How can a small helical protein grip a surface where oily side chains lie among charged ones? It must cover the nonpolar patches without stranding charges away from water or a partner. Here a 94-residue minibinder faces a largely helical site on a Streptomyces tRNA 2-methylthio-N6-isopentenyl adenosine(37) hydroxylase MiaE-like protein.

Target: MCRVNSPGRRVYRGRQCSGVVTCRGFERAIVRSMSTVENASPADDDAQEQPQGIAAQDWATASASPQYRAAVVDLLGALAYGELAAFERLAEDAKLAPSLGDKAELAKMASAEFHHFERLRDRLAAIDAEPTAAMEPFAKGVDDFHRQTAPSDWLEGLVKAYVGDSIASDFYREVATHLDTDTRALVVGVLDDTGHGGFAVEKVRAAIEADPRCGGRLALWARRLMGRGPLAGAAGGRRARRAV

Starting binder: MDYEEKFEEIAEEVDEIFEEFEENDGEEYDEDIQEKLEEIIEKISEKYKEILEELDKKGDLDLDLFGLAFEYSFLYAVMIAVDEIMDILKENRE

The two are predicted to dock like this:
């Protein structure tokens, strides 16, 4: 598994039609909020010798477990707000575009994120969870991340968008495999409306080819999306288990 | 397994690589830096896979493990983006 699927050798294969967006704060917000809810969830009845396959159950069967239902509501709330915030960020970043063509392409990516949000919101409503309430626990963390990682220029915005596209391509696909069949179909459907990671790569490549100095700047920018630079070392980061 | 502690160790290794990269001007391709990035990417992939295997063993929706998987996926995506930038710098050197 590890060496056969070396990411360095597979880099080209992952770039074309990935989803959009994501963010360090979105990641931290999900972990922080989900941990709080899950810490209230006791260990299940370990009398089971083997895990039962939620992945083989439909929603009606799997959601008979109140713990599973609550976890899905939290997951969908986090994803829904993440997509809504991503829409807002990409629309804001479109203002930085150097041409109307580039602006239209980023606006198209933003529109896709809003469509993903709508599907997740509608699913929450369909399972009798109020969408705004489901999203609320994640709003502060996701908003803080986007505020702390606001791009200074067009290329920084594209790198951030590409990182989010990569995460959606890999992580959501894996998350889906652990969900009931109905929830999985929704998450996979969101992935099928794939974004414009290729657009971001092409524009970043062209810019670095024209001026290699921006390559180093963009690499350092990408690292800051993790929240490990001066922002992570600031007063707040070390006091929390996981800095936002 | 303490995935959070291992994440912090990997993040510190990443910080060291970027400090070295910053000292090298960032204009020029540095093969040693890219090799270190690719080794880190492999470490991230290994831990991500271990977390996924634990999720499969549990058979239910463990949100703490999903959160950890998300953190590793995010770090992976960032490192892949940096690796791509290094590939572009390598191509320009050649």
């Amino acid at each position: 598994m590890c060496r056969v699927n070396s990411p360095g050798r597979r880099v080209y294969r992952g770039r074309q039609c990935s989803g959009v967006v994501t963010c360090r704060g979105f990641e931290r917000a999900i972990v922080r909020s989900m941990s709080t809810v899950e810490n209230a969830s006791p260990a299940d009845d370990d009398a089971q010798e083997q895990p039962q396959g939620i992945a083989a159950q439909d929603w009606a069967t799997a959601s008979a477990s109140p713990q599973y239902r609550a976890a899905v509501v939290d997951l969908l709330g986090a994803l829904a707000y993440g997509e809504l915030a991503a829409f807002e960020r990409l629309a804001e970043d479109a203002k930085l575009a150097p041409s109307l063509g580039d602006k239209a392409e980023l606006a198209k990516m933003a529109s896709a994120e809003f469509h993903h949000f709508e599907r997740l919101r509608d699913r929450l409503a369909a399972i009798d969870a109020e969408p705004t309430a489901a999203m609320e626990p994640f709003a502060k963390g996701v908003d803080d991340f986007h505020r702390q990682t606001a791009p200074s220029d067009w290329l920084e915005g594209l790198v951030k968008a590409y990182v989010g596209d990569s995460i959606a391509s890999d992580f959501y696909r894996e998350v889906a495999t652990h969900l009931d069949t109905d929830t999985r179909a929704l998450v996979v459907g969101v992935l099928d409306d794939t974004g414009h990671g290729g657009f971001a790569v092409e524009k970043v490549r062209a810019a670095i080819e024209a001026d290699p100095r921006c390559g180093g700047r963009l690499a350092l920018w990408a690292r800051r999306l993790m929240g490990r630079g001066p922002l992570a070392g600031a007063a707040g980061g070390r006091r929390a288990r996981r800095a936002v | 397994m303490d995935y959070e502690e291992k994440f912090e160790e990997i993040a510190e290794e990443v910080d060291e690589i970027f400090e070295e990269f910053e000292e090298n001007d960032g204009e020029e391709y540095d093969e040693d830096i890219q090799e270190k990035l690719e080794e880190i990417i492999e470490k991230i992939s290994e831990k991500y896979k271990e977390i996924l295997e634990e999720l499969d063993k549990k058979g239910d929706l463990d949100l703490d493990l999903f959160g950890l998987a998300f953190e590793y996926s995010f770090l992976y995506a960032v490192m892949i983006a940096v690796d791509e930038i290094m590939d572009i710098l390598k191509e320009n050197r050649e």

Every structure and outcome below is a model's prediction, untested by experiment. Each step makes two swaps in the working design, the best binder so far, and is compared with it.

## Step 1

Q: Binder Ala11 and Phe18, in helix 1, rest on target Arg228 and on Leu220 and Arg223, respectively. What follows from p.Ala11Glu and p.Phe18Gln?

A: Computed binding goes down sharply. Glu11 meets target Met226, while Gln18 keeps the ring's partners. Both swaps put polar groups against nonpolar surface, a plausible cost.

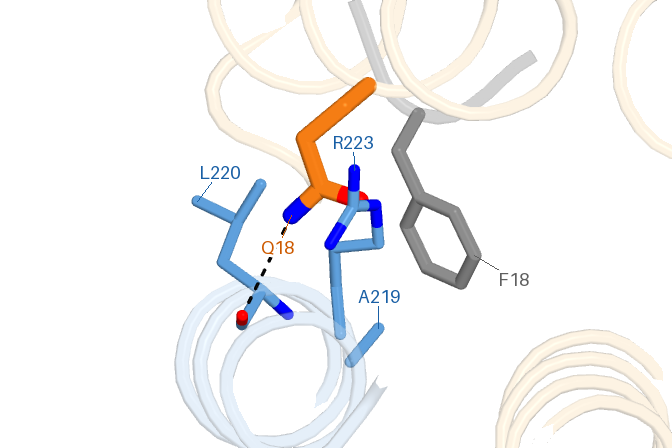
The p.Phe18Gln swap by target Leu220 and Arg223, with the old side chain gray, the new orange and target residues blue. In every panel, a dashed line is a polar contact in that particular model; a bond that most other predictions lack is treated as absent in the text.

## Step 2

Q: Binder loop residue Leu61 contacts target Tyr68, Ala71, Val72 and Leu179; Glu91, in helix 3, pairs with target Arg205. How do p.Leu61Asn and p.Glu91Thr fare?

A: They are predicted to be tolerated, but are not kept. Asn61 only grazes target Arg32 and Thr91 has no stable partner, suggesting both original contacts are dispensable.

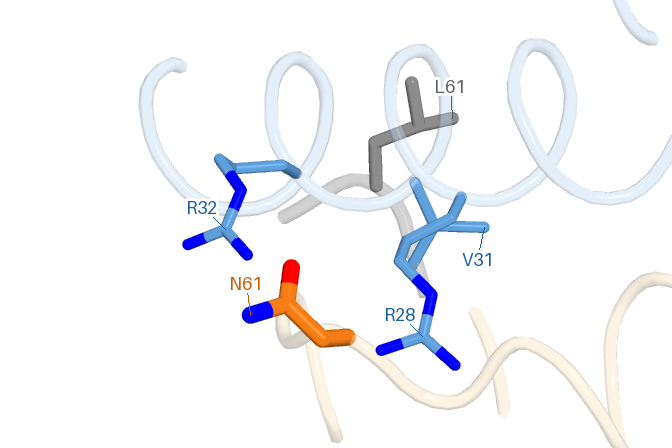
The p.Leu61Asn swap near target Arg28, Val31 and Arg32, with the old binder overlaid on the new pose.

## Step 3

Q: Binder Glu8 has no stable partner; Glu84, in helix 3, hydrogen-bonds to and lies against target Tyr162. What about p.Glu8Gln and p.Glu84Arg?

A: The design ranks lower. Gln8 brushes target Arg228, and Arg84 keeps the hydrogen bond but loses the packing, which may matter more.

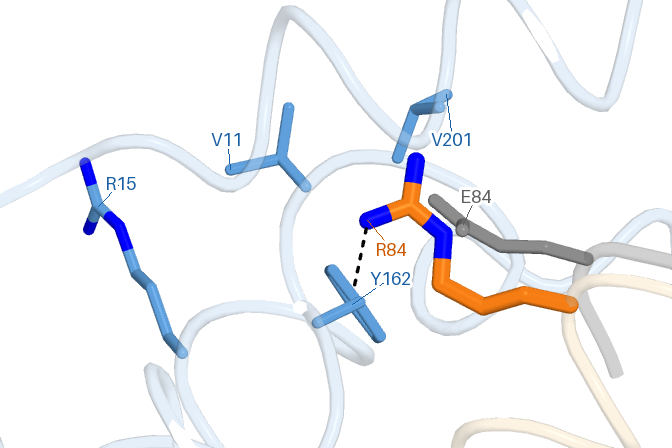
The p.Glu84Arg swap near target Tyr162 and Val201.

## Step 4

Q: Binder Tyr48, in helix 2, leans on target Glu174; Phe70, in helix 3, on target Phe26, Ile167 and Phe171. What do p.Tyr48His and p.Phe70Met do?

A: The ranking holds level, and neither is kept. His48 scarcely reaches Glu174, but Met70 retains the ring's partners and adds target Glu27. Flexible, oily methionine seems an adequate substitute.

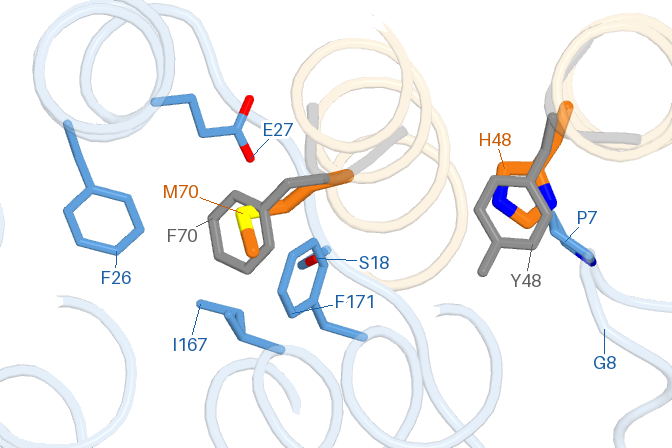
The p.Phe70Met and p.Tyr48His swaps, with target Phe26, Ile167 and Phe171.

## Step 5

Q: Binder Glu46 and Lys49, in helix 2, make no lasting target contact. How do p.Glu46Trp and p.Lys49Glu compare?

A: Computed binding is about unchanged, so the working design stays. Trp46 finds no partner; Glu49 forms a salt bridge with target Arg10, perhaps too exposed to add much.

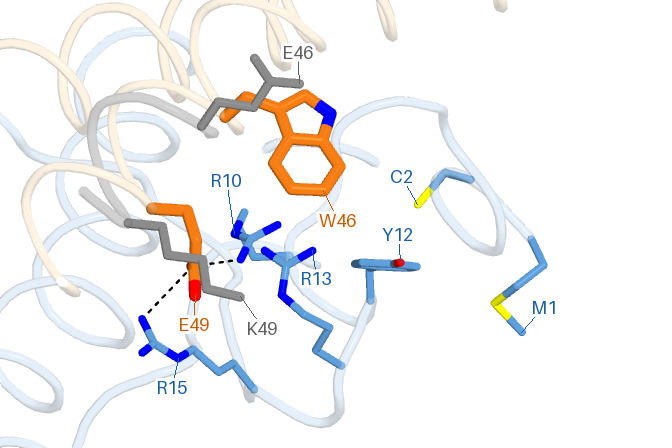
The p.Lys49Glu and p.Glu46Trp swaps near target Arg10 and Tyr12.

## Step 6

Q: Binder Glu22 touches target Leu220; Asn92, ending helix 3, touches target Glu209 and hydrogen-bonds to the Ile208 backbone. What comes of p.Glu22Thr and p.Asn92Asp?

A: The binder is less likely to bind, by the model. Both replacements merely skim the target. Aspartate cannot donate asparagine's side-chain hydrogen bond and may be repelled by Glu209.

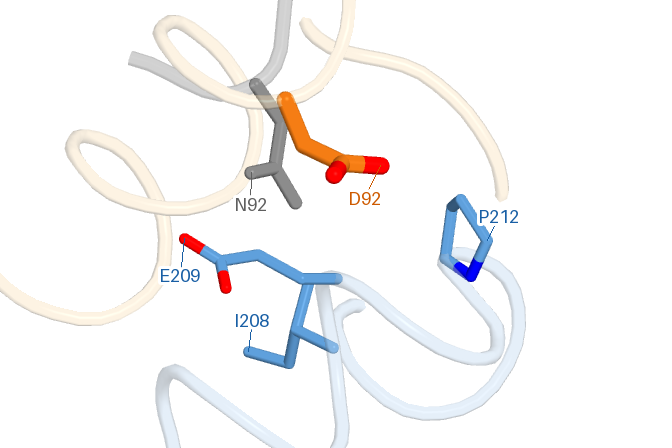
The p.Asn92Asp swap by target Ile208, Glu209 and Pro212.

## Step 7

Q: Binder loop residue Gly59 grazes target Ile54; Ile85, in helix 3, sits on target Gly215, Leu218 and Ala219. What about p.Gly59Tyr and p.Ile85Leu?

A: They are predicted to be severely damaging. The model cannot place the binder confidently, so contacts offer no explanation. The loop may need glycine's flexibility, or position 85 isoleucine's shape.

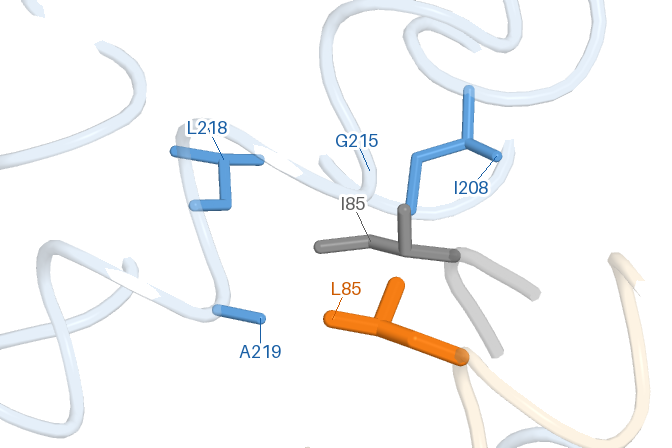
The p.Ile85Leu swap with target Gly215, Leu218 and Ala219.

## Step 8

Q: Binder Asp62, in a loop, and Glu71, in helix 3, lie near like charges, target Glu38 and Glu27. What follows from p.Asp62Asn and p.Glu71Arg?

A: The design ranks about the same and is set aside. Asn62 has no regular partner, and Arg71 forms a salt bridge with Glu27. Water may already screen the original repulsions.

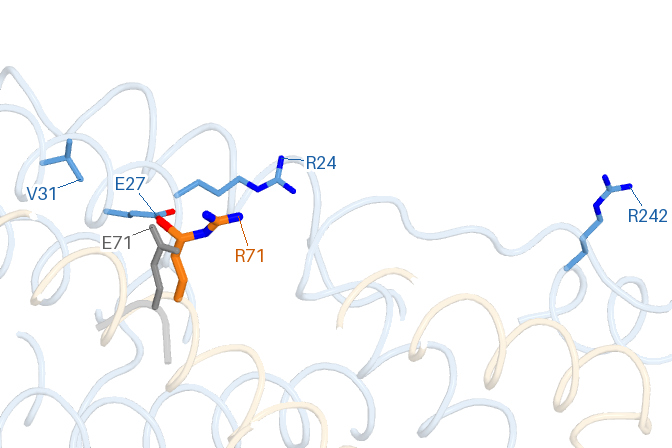
The p.Glu71Arg swap near target Arg24 and Glu27.

## Step 9

Q: Binder Glu12, in helix 1, lacks a stable partner; Phe70 meets target Phe26, Ile167 and Phe171. How do p.Glu12Trp and p.Phe70Ala fare?

A: Computed binding goes down. Trp12 reaches target Ala234, but Ala70 retains only Phe171. Given methionine's showing, position 70 probably needs nonpolar bulk.

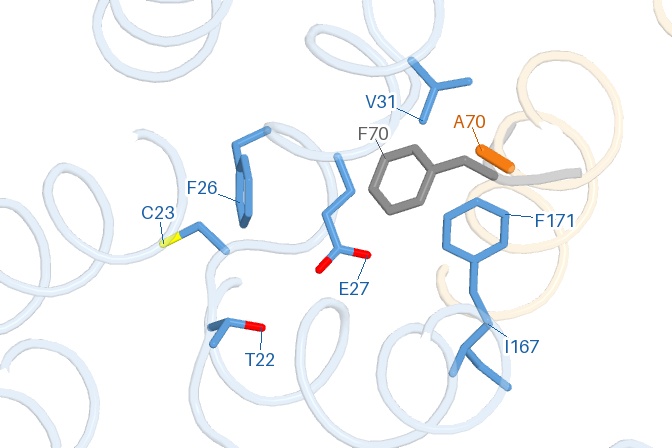
The p.Phe70Ala swap with target Phe26, Ile167 and Phe171.

## Step 10

Q: Binder Phe21, in helix 1, covers target Gly216 and Ala219; loop residue Gly26 shares a backbone hydrogen bond with Gly216. What do p.Phe21Thr and p.Gly26Tyr do?

A: The pair is predicted to be damaging. Tyr26 keeps the bond and rests on target Gly216, Arg217 and Leu220, but Thr21 loses contact. Small target residues may need a large partner at position 21.

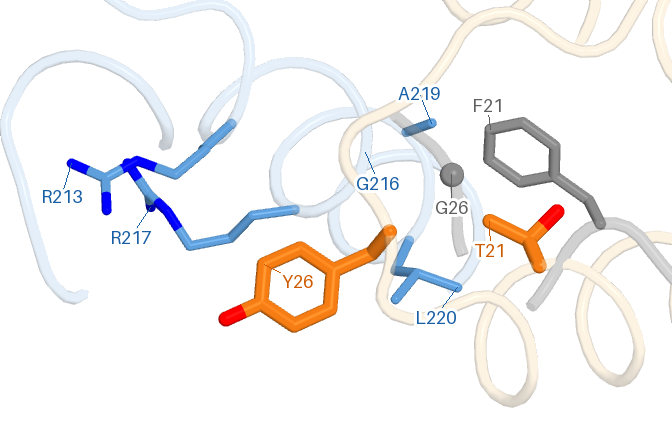
The p.Gly26Tyr and p.Phe21Thr swaps near target Gly216, Ala219 and Leu220.

## Step 11

Q: Binder Leu52, in helix 2, touches target Glu174; Tyr76, in helix 3, brushes target Asp170. What comes of p.Leu52Trp and p.Tyr76Leu?

A: Computed binding goes up, and this becomes the working design. Trp52 spans target Phe171, Glu174, Val175 and His178, while binder Asp56 gains a hydrogen bond to His178. Leu76 has no stable partner, so the broad indole ring is the likelier, though unproven, cause.

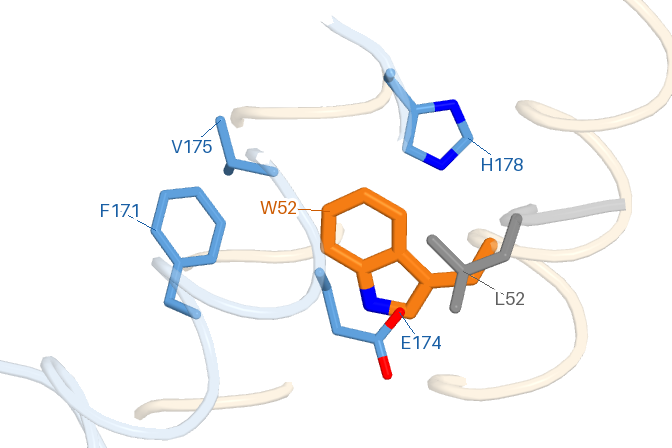
The p.Leu52Trp swap with target Phe171, Glu174, Val175 and His178.

## Step 12

Q: In binder helix 3, Ile80 contacts target Cys17 and Glu91 pairs with target Arg205. What about p.Ile80Asn and p.Glu91Leu?

A: The design ranks far lower. Asn80 hydrogen-bonds to target Arg15, Leu91 loses the salt bridge, and binder Phe21 leaves its patch. Since that bridge was dispensable in step 2, suspicion leans toward the polar residue at 80.

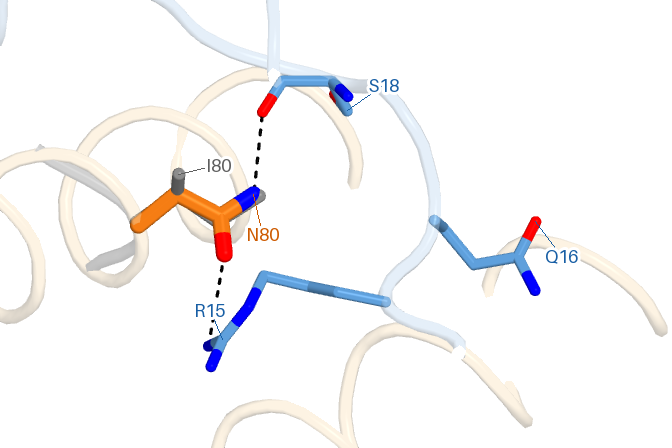
The p.Ile80Asn swap near target Arg15, Gln16 and Ser18, with the old binder overlaid on the new pose.

## Step 13

Q: Binder Glu4 now has no regular partner; Leu89, in helix 3, lies on target Ile208, Pro212 and Gly215. How do p.Glu4Asp and p.Leu89Lys compare?

A: By the model, this binder is less likely to bind. Asp4 stays unengaged and Lys89 keeps only Gly215. Lost nonpolar contact may contribute in this setting, as may aspartate's weaker helix preference.

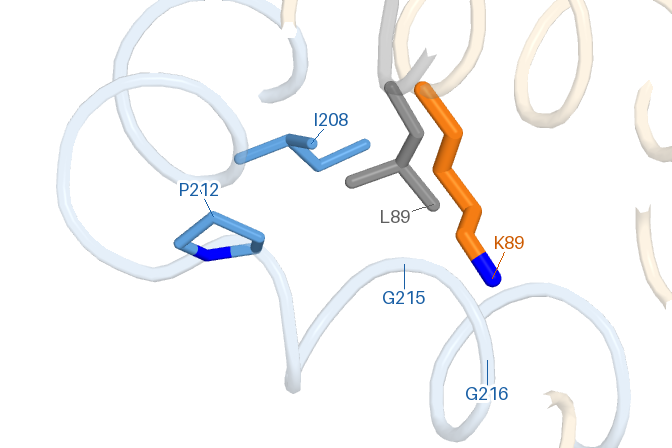
The p.Leu89Lys swap by target Ile208, Pro212 and Gly215.

## Step 14

Q: Binder Lys6 and Lys58, in helices 1 and 2, make no lasting target contact. What follows from p.Lys6Glu and p.Lys58Ser?

A: Computed binding stays level, and neither is adopted. The replacements also lack partners, which probably explains the indifference.

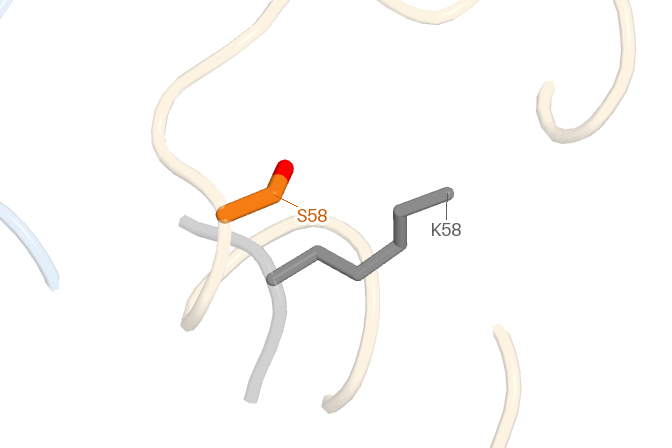
The p.Lys58Ser swap, with no target residue close enough to draw.

## Step 15

Q: Binder Asp2 has no stable partner; Asp56, in helix 2, hydrogen-bonds to target His178. What do p.Asp2Leu and p.Asp56Phe do?

A: They are predicted to be highly damaging. Leu2 stays unengaged; Phe56 rests on His178 without the hydrogen bond, and binder Phe66 loses that histidine. A small polar partner may suit this spot better.

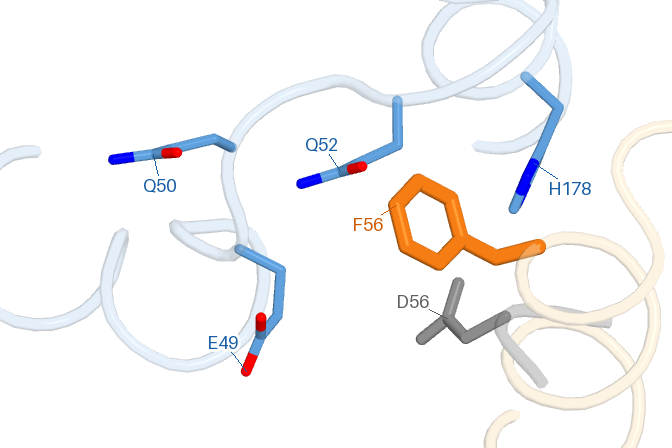
The p.Asp56Phe swap near target Gln50, Gln52 and His178.

## Step 16

Q: In binder helix 3, Glu84 touches and hydrogen-bonds to target Tyr162; Ile88 contacts target Arg205 and Ile208. How do p.Glu84Leu and p.Ile88Met fare?

A: The pair is predicted to be advantageous and enters the working design. Leu84 lies against Tyr162 without the hydrogen bond, and Met88 adds target Val201 and Val204. Wider nonpolar coverage probably helps, though the swaps' shares cannot be separated.

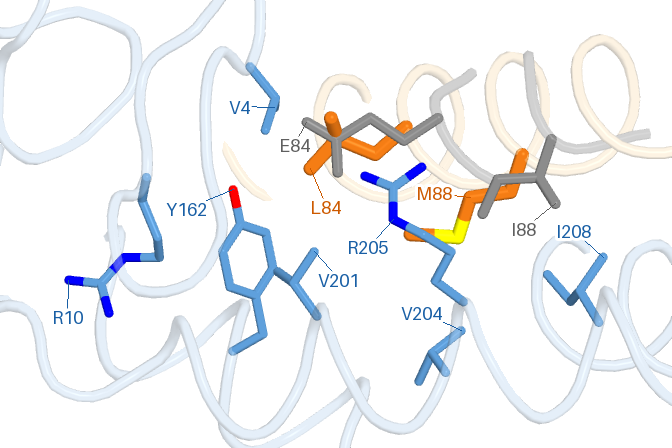
The p.Glu84Leu and p.Ile88Met swaps with target Tyr162, Val201, Val204 and Ile208.

## Step 17

Q: Binder Phe74, in helix 3, nestles among target Phe145, Val163, Ile167, Leu225 and Met226; Leu89 now touches target Pro212 and Gly215. What about p.Phe74Gln and p.Leu89Lys?

A: They are predicted to be tolerated, though not kept. Gln74 retains Ile167 and hydrogen-bonds to the target's Leu225 backbone, perhaps offsetting lost packing. Lys89 keeps only Gly215, as in step 13, so lysine there is not always costly.

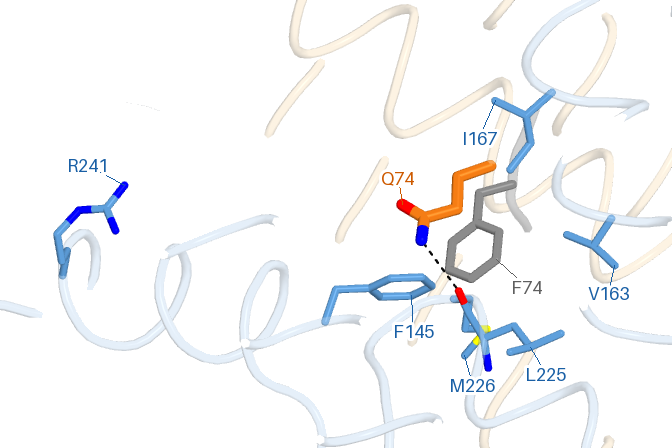
The p.Phe74Gln swap with target Phe145, Ile167 and Leu225.

## Step 18

Q: Binder Phe74 occupies that same pocket, and neighboring Leu75 touches target Met226. What comes of p.Phe74Glu and p.Leu75Tyr?

A: The ranking is essentially unchanged, and the working design stays. Tyr75 keeps Met226; Glu74 touches Ile167 and hydrogen-bonds to the target's Gly229 backbone. Again, a backbone bond may compensate for the ring.

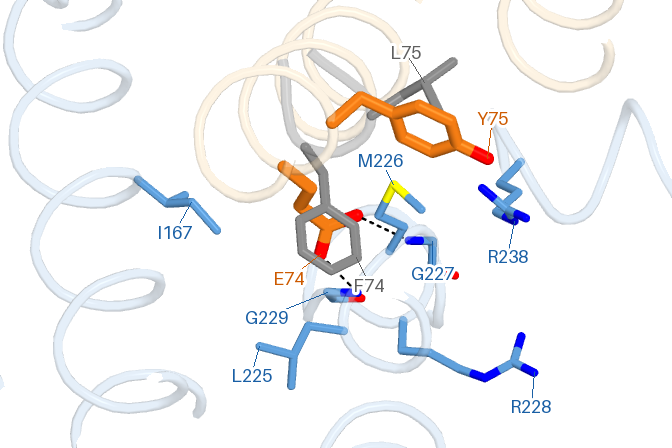
The p.Phe74Glu and p.Leu75Tyr swaps near target Ile167, Met226 and Gly229.

## What the predictions favor

The best design comes from step 16 and carries p.Leu52Trp, p.Tyr76Leu, p.Glu84Leu and p.Ile88Met. It ranks higher than the start, with a confidently predicted interface.

Final binder: MDYEEKFEEIAEEVDEIFEEFEENDGEEYDEDIQEKLEEIIEKISEKYKEIWEELDKKGDLDLDLFGLAFEYSFLLAVMIAVDLIMDMLKENRE

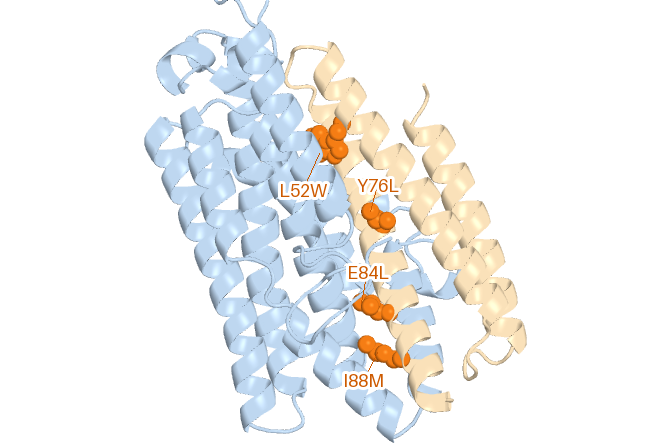
The final complex, with the target pale blue, the binder pale orange and side chains changed from the start as orange spheres.

Swaps come in pairs and nearly always shift the pose, so single-position lessons are inferences. The predictions favor broad nonpolar coverage: binder Trp52 across target Phe171 to His178, phenylalanine or methionine at 70 against target Ile167 and Phe171, Leu84 on target Tyr162, and Met88 reaching target Val201 and Val204. They also favor keeping binder Phe18 and Phe21 near target Leu220, Ile80 and Ile85 in helix 3, and Asp56 as a polar partner for target His178.

Binder position 74 accepts glutamine or glutamate despite its oily surroundings, and added salt bridges bring no evident gain. The modelled results argue against shrinking binder positions 21 or 70, making 18 or 80 polar, placing arginine at 84, or trading the hydrogen bonds at 56 and 92 for side chains that cannot make them.